The starting design is an 84-residue minibinder modelled against a putative 4-hydroxybenzoyl CoA thioesterase from Pseudomonadota. Its first helix lies against a target helix, its second strand pairs with a target strand, and its loops reach the surrounding surface. All structures and binding effects described here are computed, not measured.

Target sequence: MAFTFPQKVLFKHCDPAGIVFYPRYFEMLNDAVEAFFDAALGWPFEVIHAEAAVPTASMQVQFTAPSRHGDALVFEVAVQAVGRSSVTLRTQARCGADLRMAVDHVLVHVDRDGRPQPWPARVRGAMEGVMDGPE

Starting binder sequence: SFRELALDILRYFIRFVRKQVFPEAAPKHVHFVMSRNKKGQIQVVVYFLDFDGDDVKPDEYDDPDAEEVVEIVADIDENGNILQ

On the binder's helix, Ile9, Tyr12, Phe13 and Phe16 cover target Tyr22, Pro23, Phe26, Glu27 and Asn30. Binder Ile42, Val44, Val46 and Phe48 form backbone hydrogen bonds with target Phe63, Val61, Met59 and Ala57. Below, target residues are labelled as such, and all others belong to the binder.

The first mutant combines p.Tyr12Met and p.Asp59Phe, and predicted affinity rises over the start. Met12 keeps the tyrosine's contact with target Pro23 but trades a hydrogen bond to target Glu27 for contact with target Phe26. Asp59 has no steady partner, whereas Phe59 lies across target Ser58, Met59, Gln60, Asp104, His105 and Val106, its backbone hydrogen-bonding to that serine. Covering these strands with a ring plausibly helps, though neither substitution is tested alone. This mutant becomes the current lead.

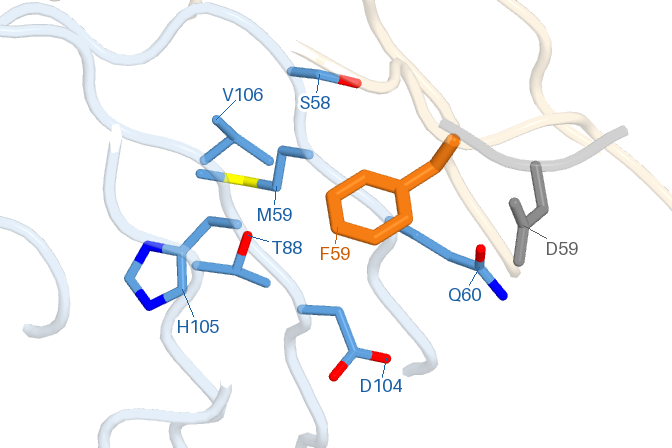
Substitution p.Asp59Phe, with the old side chain gray, the new one orange, and target residues including Ser58, Gln60 and Val106 blue. These views use one predicted model apiece and draw its polar contacts as dashes; some don't hold up in repeat predictions, and the text doesn't count them.

With p.Phe22Arg and p.Ala25Tyr added to the current lead, predicted affinity falls. Loop residue Phe22 rests against target Glu51, Ala52 and Arg112, while Arg22 loses that packing and brings a positive charge close to target Arg112. Tyr25 extends the alanine's contact with target Asp113 to target Arg112 and Gly114. Lost packing and repulsion may outweigh that gain, and the pair is dropped.

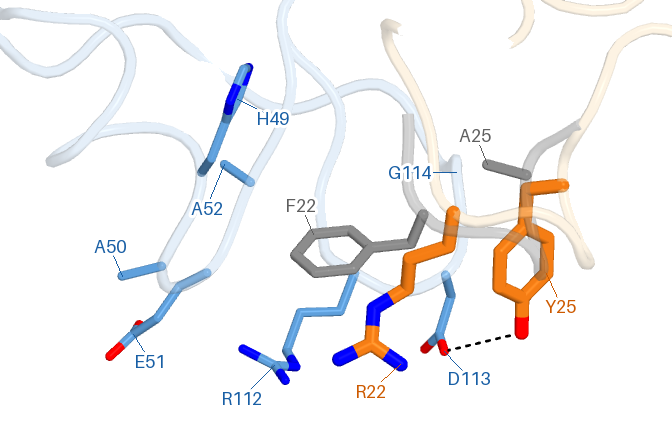
Substitutions p.Phe22Arg and p.Ala25Tyr near target Glu51, Ala52, Arg112 and Asp113.

The strand substitutions p.Ile42Leu and p.Gln43Ile leave predicted affinity about the same. Leu42 preserves the contacts with target Tyr22 and Phe63, including the backbone bond, as suits a similar hydrophobic residue. Ile43 settles against target Gln62, which the glutamine only grazes. Neither is kept.

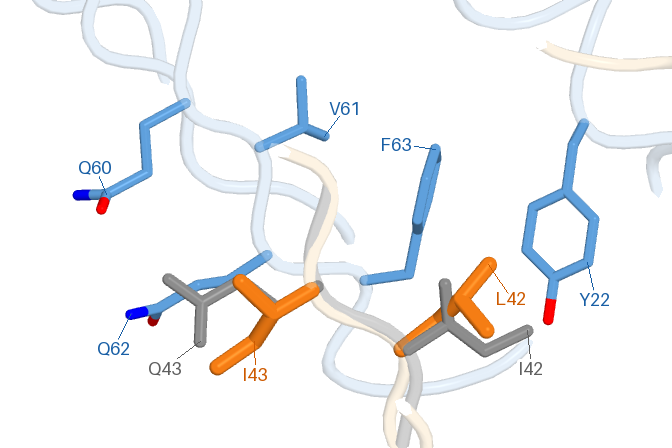
Substitutions p.Ile42Leu and p.Gln43Ile beside target Tyr22, Gln62 and Phe63.

For p.Tyr47Asn, predicted affinity holds steady. This strand tyrosine only skims target Ala57 and Ser58. Asparagine hydrogen-bonds to the serine, but the backbones of Val46 and Phe59 stop doing so, perhaps an even exchange. Tyr47 stays.

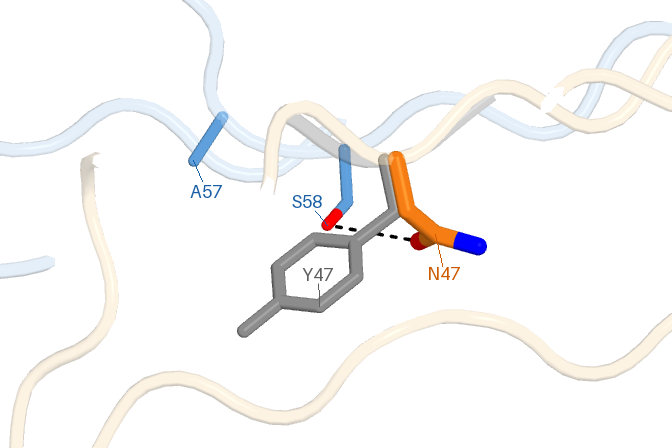
Substitution p.Tyr47Asn beside target Ala57 and Ser58.

Pairing p.Val17Ile with p.Gln20Tyr in the helix makes no clear difference to predicted affinity. Position 17 stays at the fringe of target Pro55 and Thr56. Gln20 touches that proline and hydrogen-bonds to the threonine's backbone, whereas Tyr20 meets target His49 instead. One attachment seems to replace another, and the current lead stands.

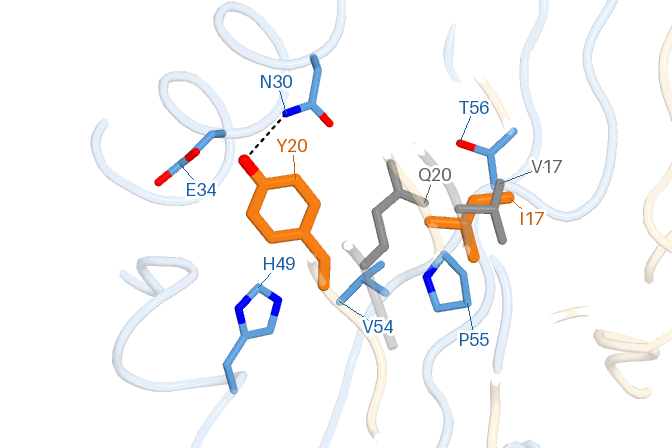
Substitutions p.Val17Ile and p.Gln20Tyr near target His49, Pro55 and Thr56.

The next mutant carries p.Phe13Leu, and predicted affinity rises. Leucine meets the same hydrophobic partners, target Phe26 and Met59. Nearby, Ile9 gains target Pro23 and Phe26, and Phe16 gains target Asn30, although Met12, Gln20 and Ala25 give up contacts. The smaller side chain may let the helix seat more comfortably. Leu13 joins the current lead.

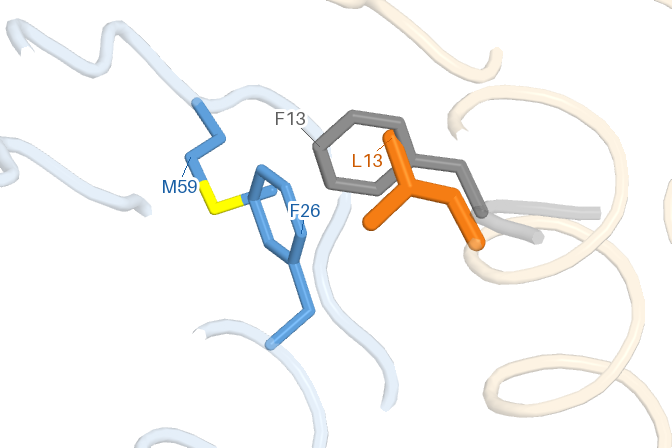
Substitution p.Phe13Leu against target Phe26 and Met59.

In this new background, p.Tyr47Asn leaves predicted affinity level. Neither side chain does more than brush target Ala57 and Ser58. The backbone bonds from Val46 and Phe59 to that serine disappear without evident cost, and the substitution is set aside.

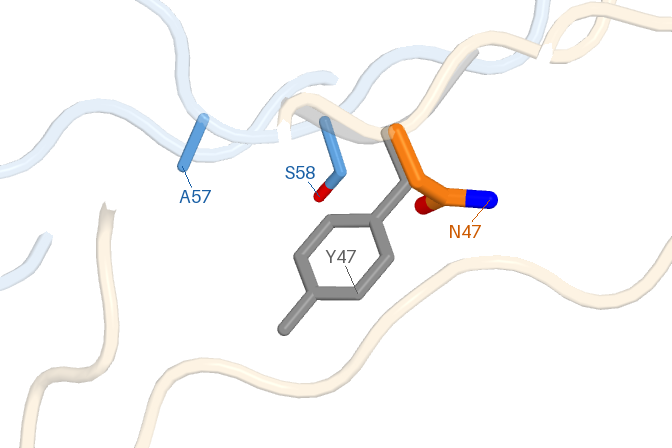
Substitution p.Tyr47Asn with target Ala57 and Ser58.

After p.Asp52Ile, predicted affinity is much as before. The loop aspartate scarcely reaches target Pro116, while isoleucine leans on target Ala57. This nonpolar contact may be offset by loss of the same backbone bonds to target Ser58. Asp52 remains.

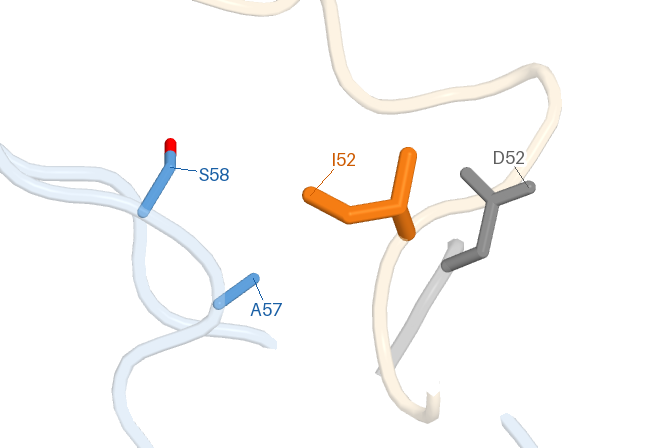
Substitution p.Asp52Ile near target Ala57 and Ser58.

Together, p.Ala25Gly and p.Val46Glu produce no clear shift in predicted affinity. Glycine, a more flexible residue, forms a backbone hydrogen bond with target Arg112, which alanine only approaches. Glu46 loses the valine's side-chain contact with target Met59 but preserves the backbone pairing, which may explain why a charge is tolerated. Neither is carried forward.

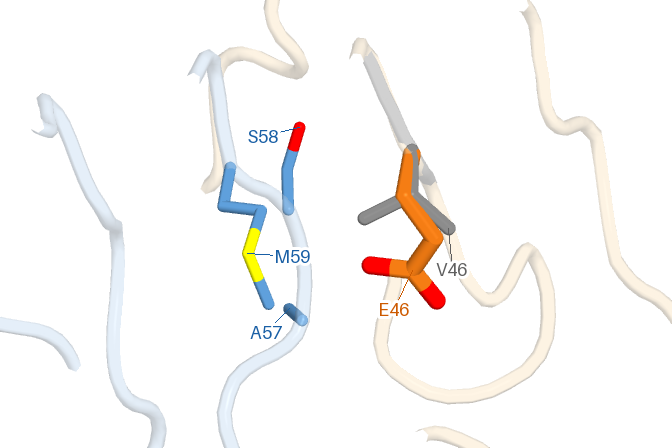
Substitution p.Val46Glu alongside target Ala57, Ser58 and Met59.

With p.Gln43Phe, predicted affinity is essentially unchanged. A hydrogen bond to target Gln60 gives way to a ring lying over target Gln60, Val61 and Gln62, while Val45 loses its hold on target Gln60. Contact appears to be mostly redistributed, and Gln43 is retained.

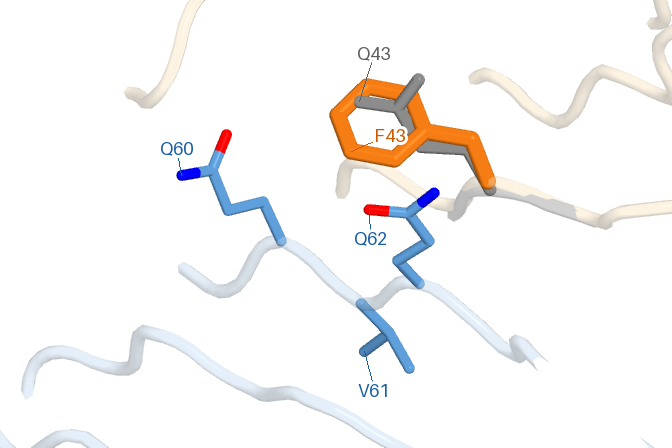
Substitution p.Gln43Phe over target Gln60, Val61 and Gln62.

When the mutant is p.Asp55Tyr, predicted affinity falls. The loop aspartate sits against target Gly83 and hydrogen-bonds to target Ser86 and the backbone of target Arg84. Tyrosine abandons these for target Ala57, Val106 and Val108, and the Val46 and Phe59 backbone bonds to target Ser58 are lost. Hydrophobic contact apparently cannot replace a carboxylate's fit against this polar site, so Asp55 stays.

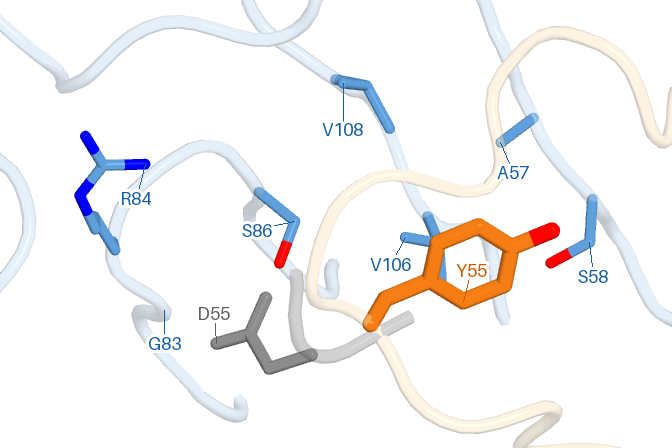
Substitution p.Asp55Tyr among target Gly83, Arg84, Ser86, Val106 and Val108.

Introducing p.Phe16Ala into the helix leaves predicted affinity about where it is. Phenylalanine covers target Phe26, Glu27 and Asn30, whereas alanine hardly reaches the last of these. The ring therefore seems to bring little net benefit despite its contacts. The current lead is unchanged.

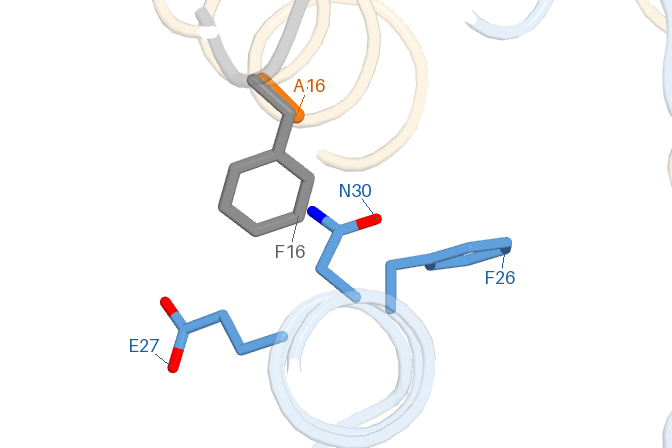
Substitution p.Phe16Ala facing target Phe26, Glu27 and Asn30.

With p.Phe16Leu at the same position, predicted affinity rises. Leucine retains the ring's partners, while Asp8 gains contact with target Phe21 and Gln20 hydrogen-bonds to target Asn30. Arg15 also comes near target Arg24, a potentially repulsive pairing. Leucine may supply packing that alanine lacks without the awkward bulk of phenylalanine. This mutant is now the current lead.

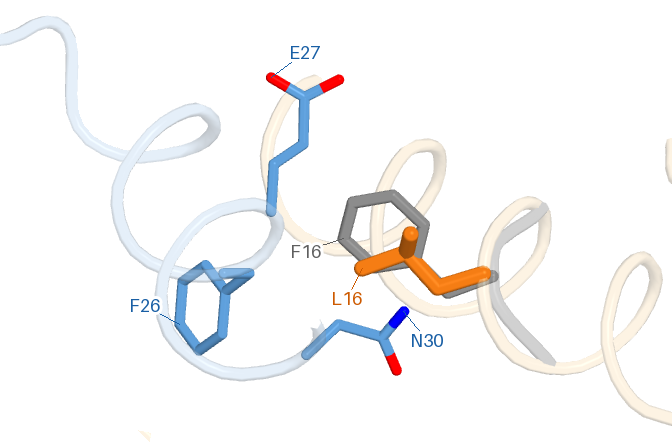
Substitution p.Phe16Leu facing target Phe26, Glu27 and Asn30.

Combining p.Ala25Ser and p.Ile42Leu keeps predicted affinity level. Serine makes firmer contact with target Asp113 than alanine does, and Leu42 again reproduces the isoleucine's contacts with target Tyr22 and Phe63. Asp55 and Val56 lose some packing, possibly cancelling any gain. Both substitutions are left out.

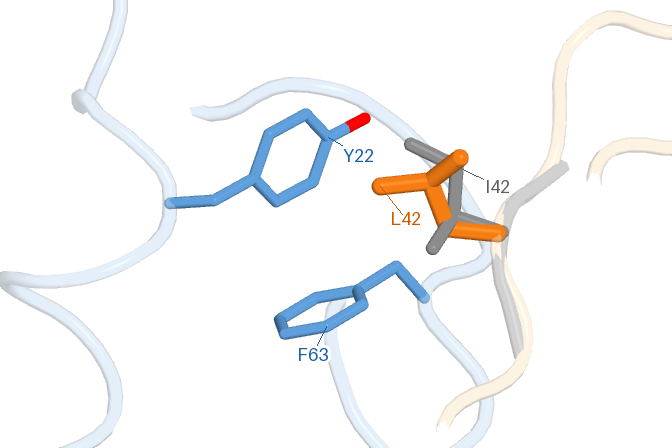
Substitution p.Ile42Leu against target Tyr22 and Phe63.

The strand mutant with p.Gln41Leu and p.Gln43Thr roughly matches the current lead in predicted affinity. Both glutamines are peripheral, and Thr43 remains so, but Leu41 rests on target Thr64. Meanwhile Leu13 loses target Met59 and Leu16 loses target Asn30, which may balance the addition. The pair is not adopted.

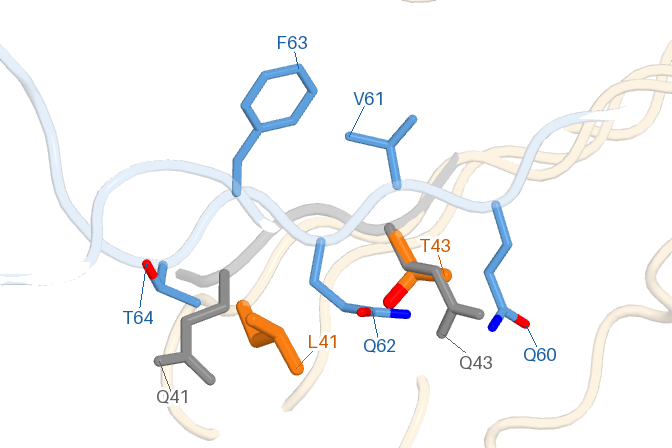
Substitutions p.Gln41Leu and p.Gln43Thr along target Gln60 to Thr64.

For p.Val45Ser, predicted affinity shows no real change. Valine lies against target Gln60, which the smaller, polar serine only grazes. Lys57 takes over backbone bonding to target Ser58 from Val46 and Phe59. The valine's contact seems dispensable, though the current lead keeps it.

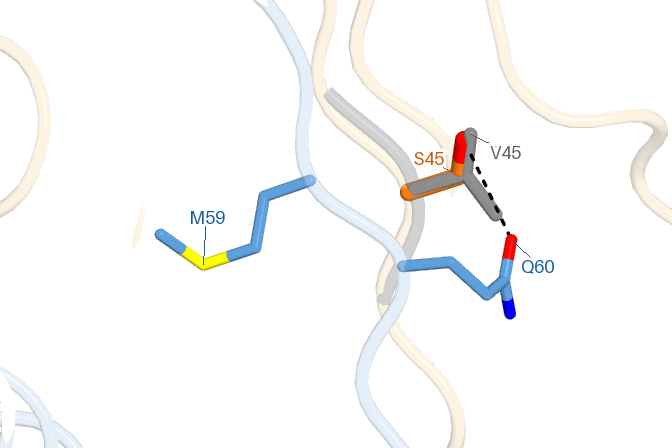
Substitution p.Val45Ser beside target Met59 and Gln60.

With p.Asp55Glu, predicted affinity stays about the same. Glutamate remains against target Gly83 but loses the hydrogen bonds to target Arg84 and Ser86. Set beside the tyrosine result, this suggests that negative charge near the target's arginine, or simply staying at that loop, matters more than those particular bonds. Aspartate is retained.

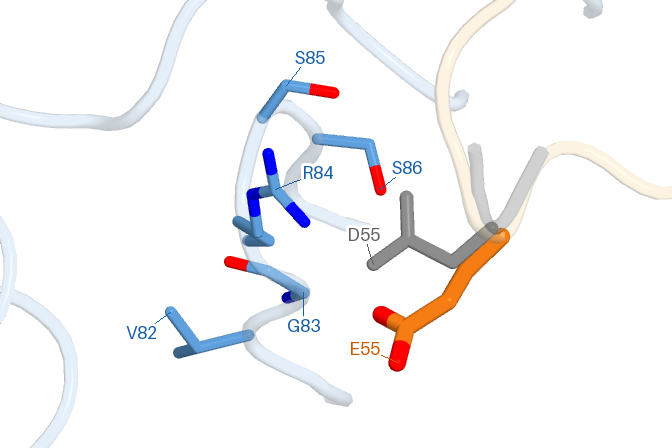
Substitution p.Asp55Glu near target Gly83, Arg84 and Ser86.

Applied to the current lead, which now carries Leu16, p.Tyr47Asn again leaves predicted affinity steady. Both residues are marginal to target Ala57 and Ser58. The Val46 and Phe59 backbone bonds to that serine vanish, and Val56 shifts from target Val106 to target Val108. The substitution is not kept.

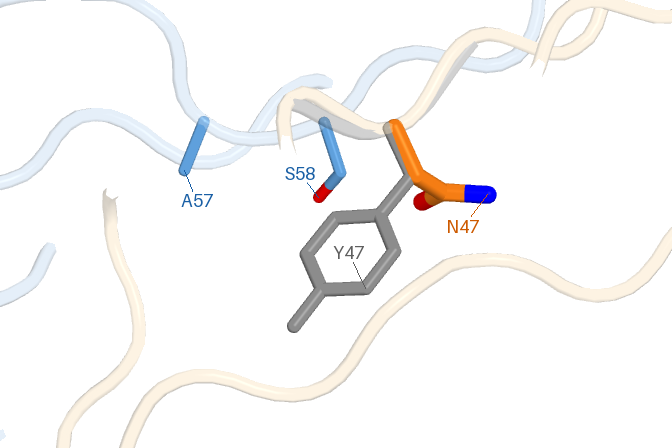
Substitution p.Tyr47Asn next to target Ala57 and Ser58.

A mutant bearing p.Tyr47Trp and p.Glu60Asn shows no appreciable change in predicted affinity. Even the larger ring only skirts target Ala57 and Ser58, and loop position 60 stays at the edge of target Gln60. Both positions probably engage too little to matter, and neither substitution is taken up.

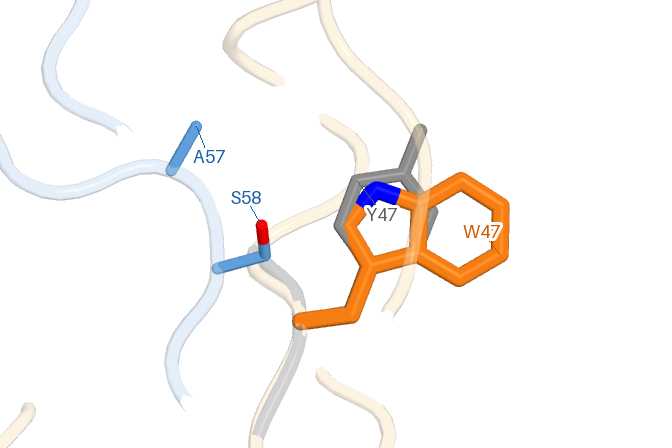
Substitution p.Tyr47Trp beside target Ala57 and Ser58.

The best design overall carries p.Tyr12Met, p.Phe13Leu, p.Phe16Leu and p.Asp59Phe. Its predicted affinity is far above that of the start, and its interface is modelled with confidence.

Final binder sequence: SFRELALDILRMLIRLVRKQVFPEAAPKHVHFVMSRNKKGQIQVVVYFLDFDGDDVKPFEYDDPDAEEVVEIVADIDENGNILQ

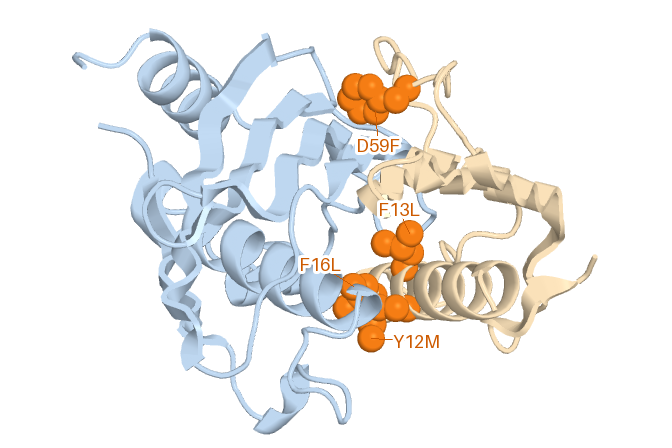
The final complex, with the target pale blue, the binder pale orange, and side chains that differ from the start as orange spheres.

Against this target, the predictions favor a helix with medium-sized hydrophobic side chains. Leucine is preferred to phenylalanine at binder positions 13 and 16, around target Phe26, with Ile9 and Met12 extending that face. The binder's strand pairs with the target through the backbones of positions 42, 44, 46 and 48, and it tolerates varied side chains without gaining from any tried. Phenylalanine at position 59 covers the target strands around Ser58 and Val106, though its predicted benefit cannot be separated from that of Met12.

In the loops, the predictions favor an acidic residue at position 55, near target Arg84, and keeping Phe22 against target Glu51, Ala52 and Arg112. They argue against tyrosine at position 55, and against combining Arg22 with Tyr25 beside the positive charge of target Arg112.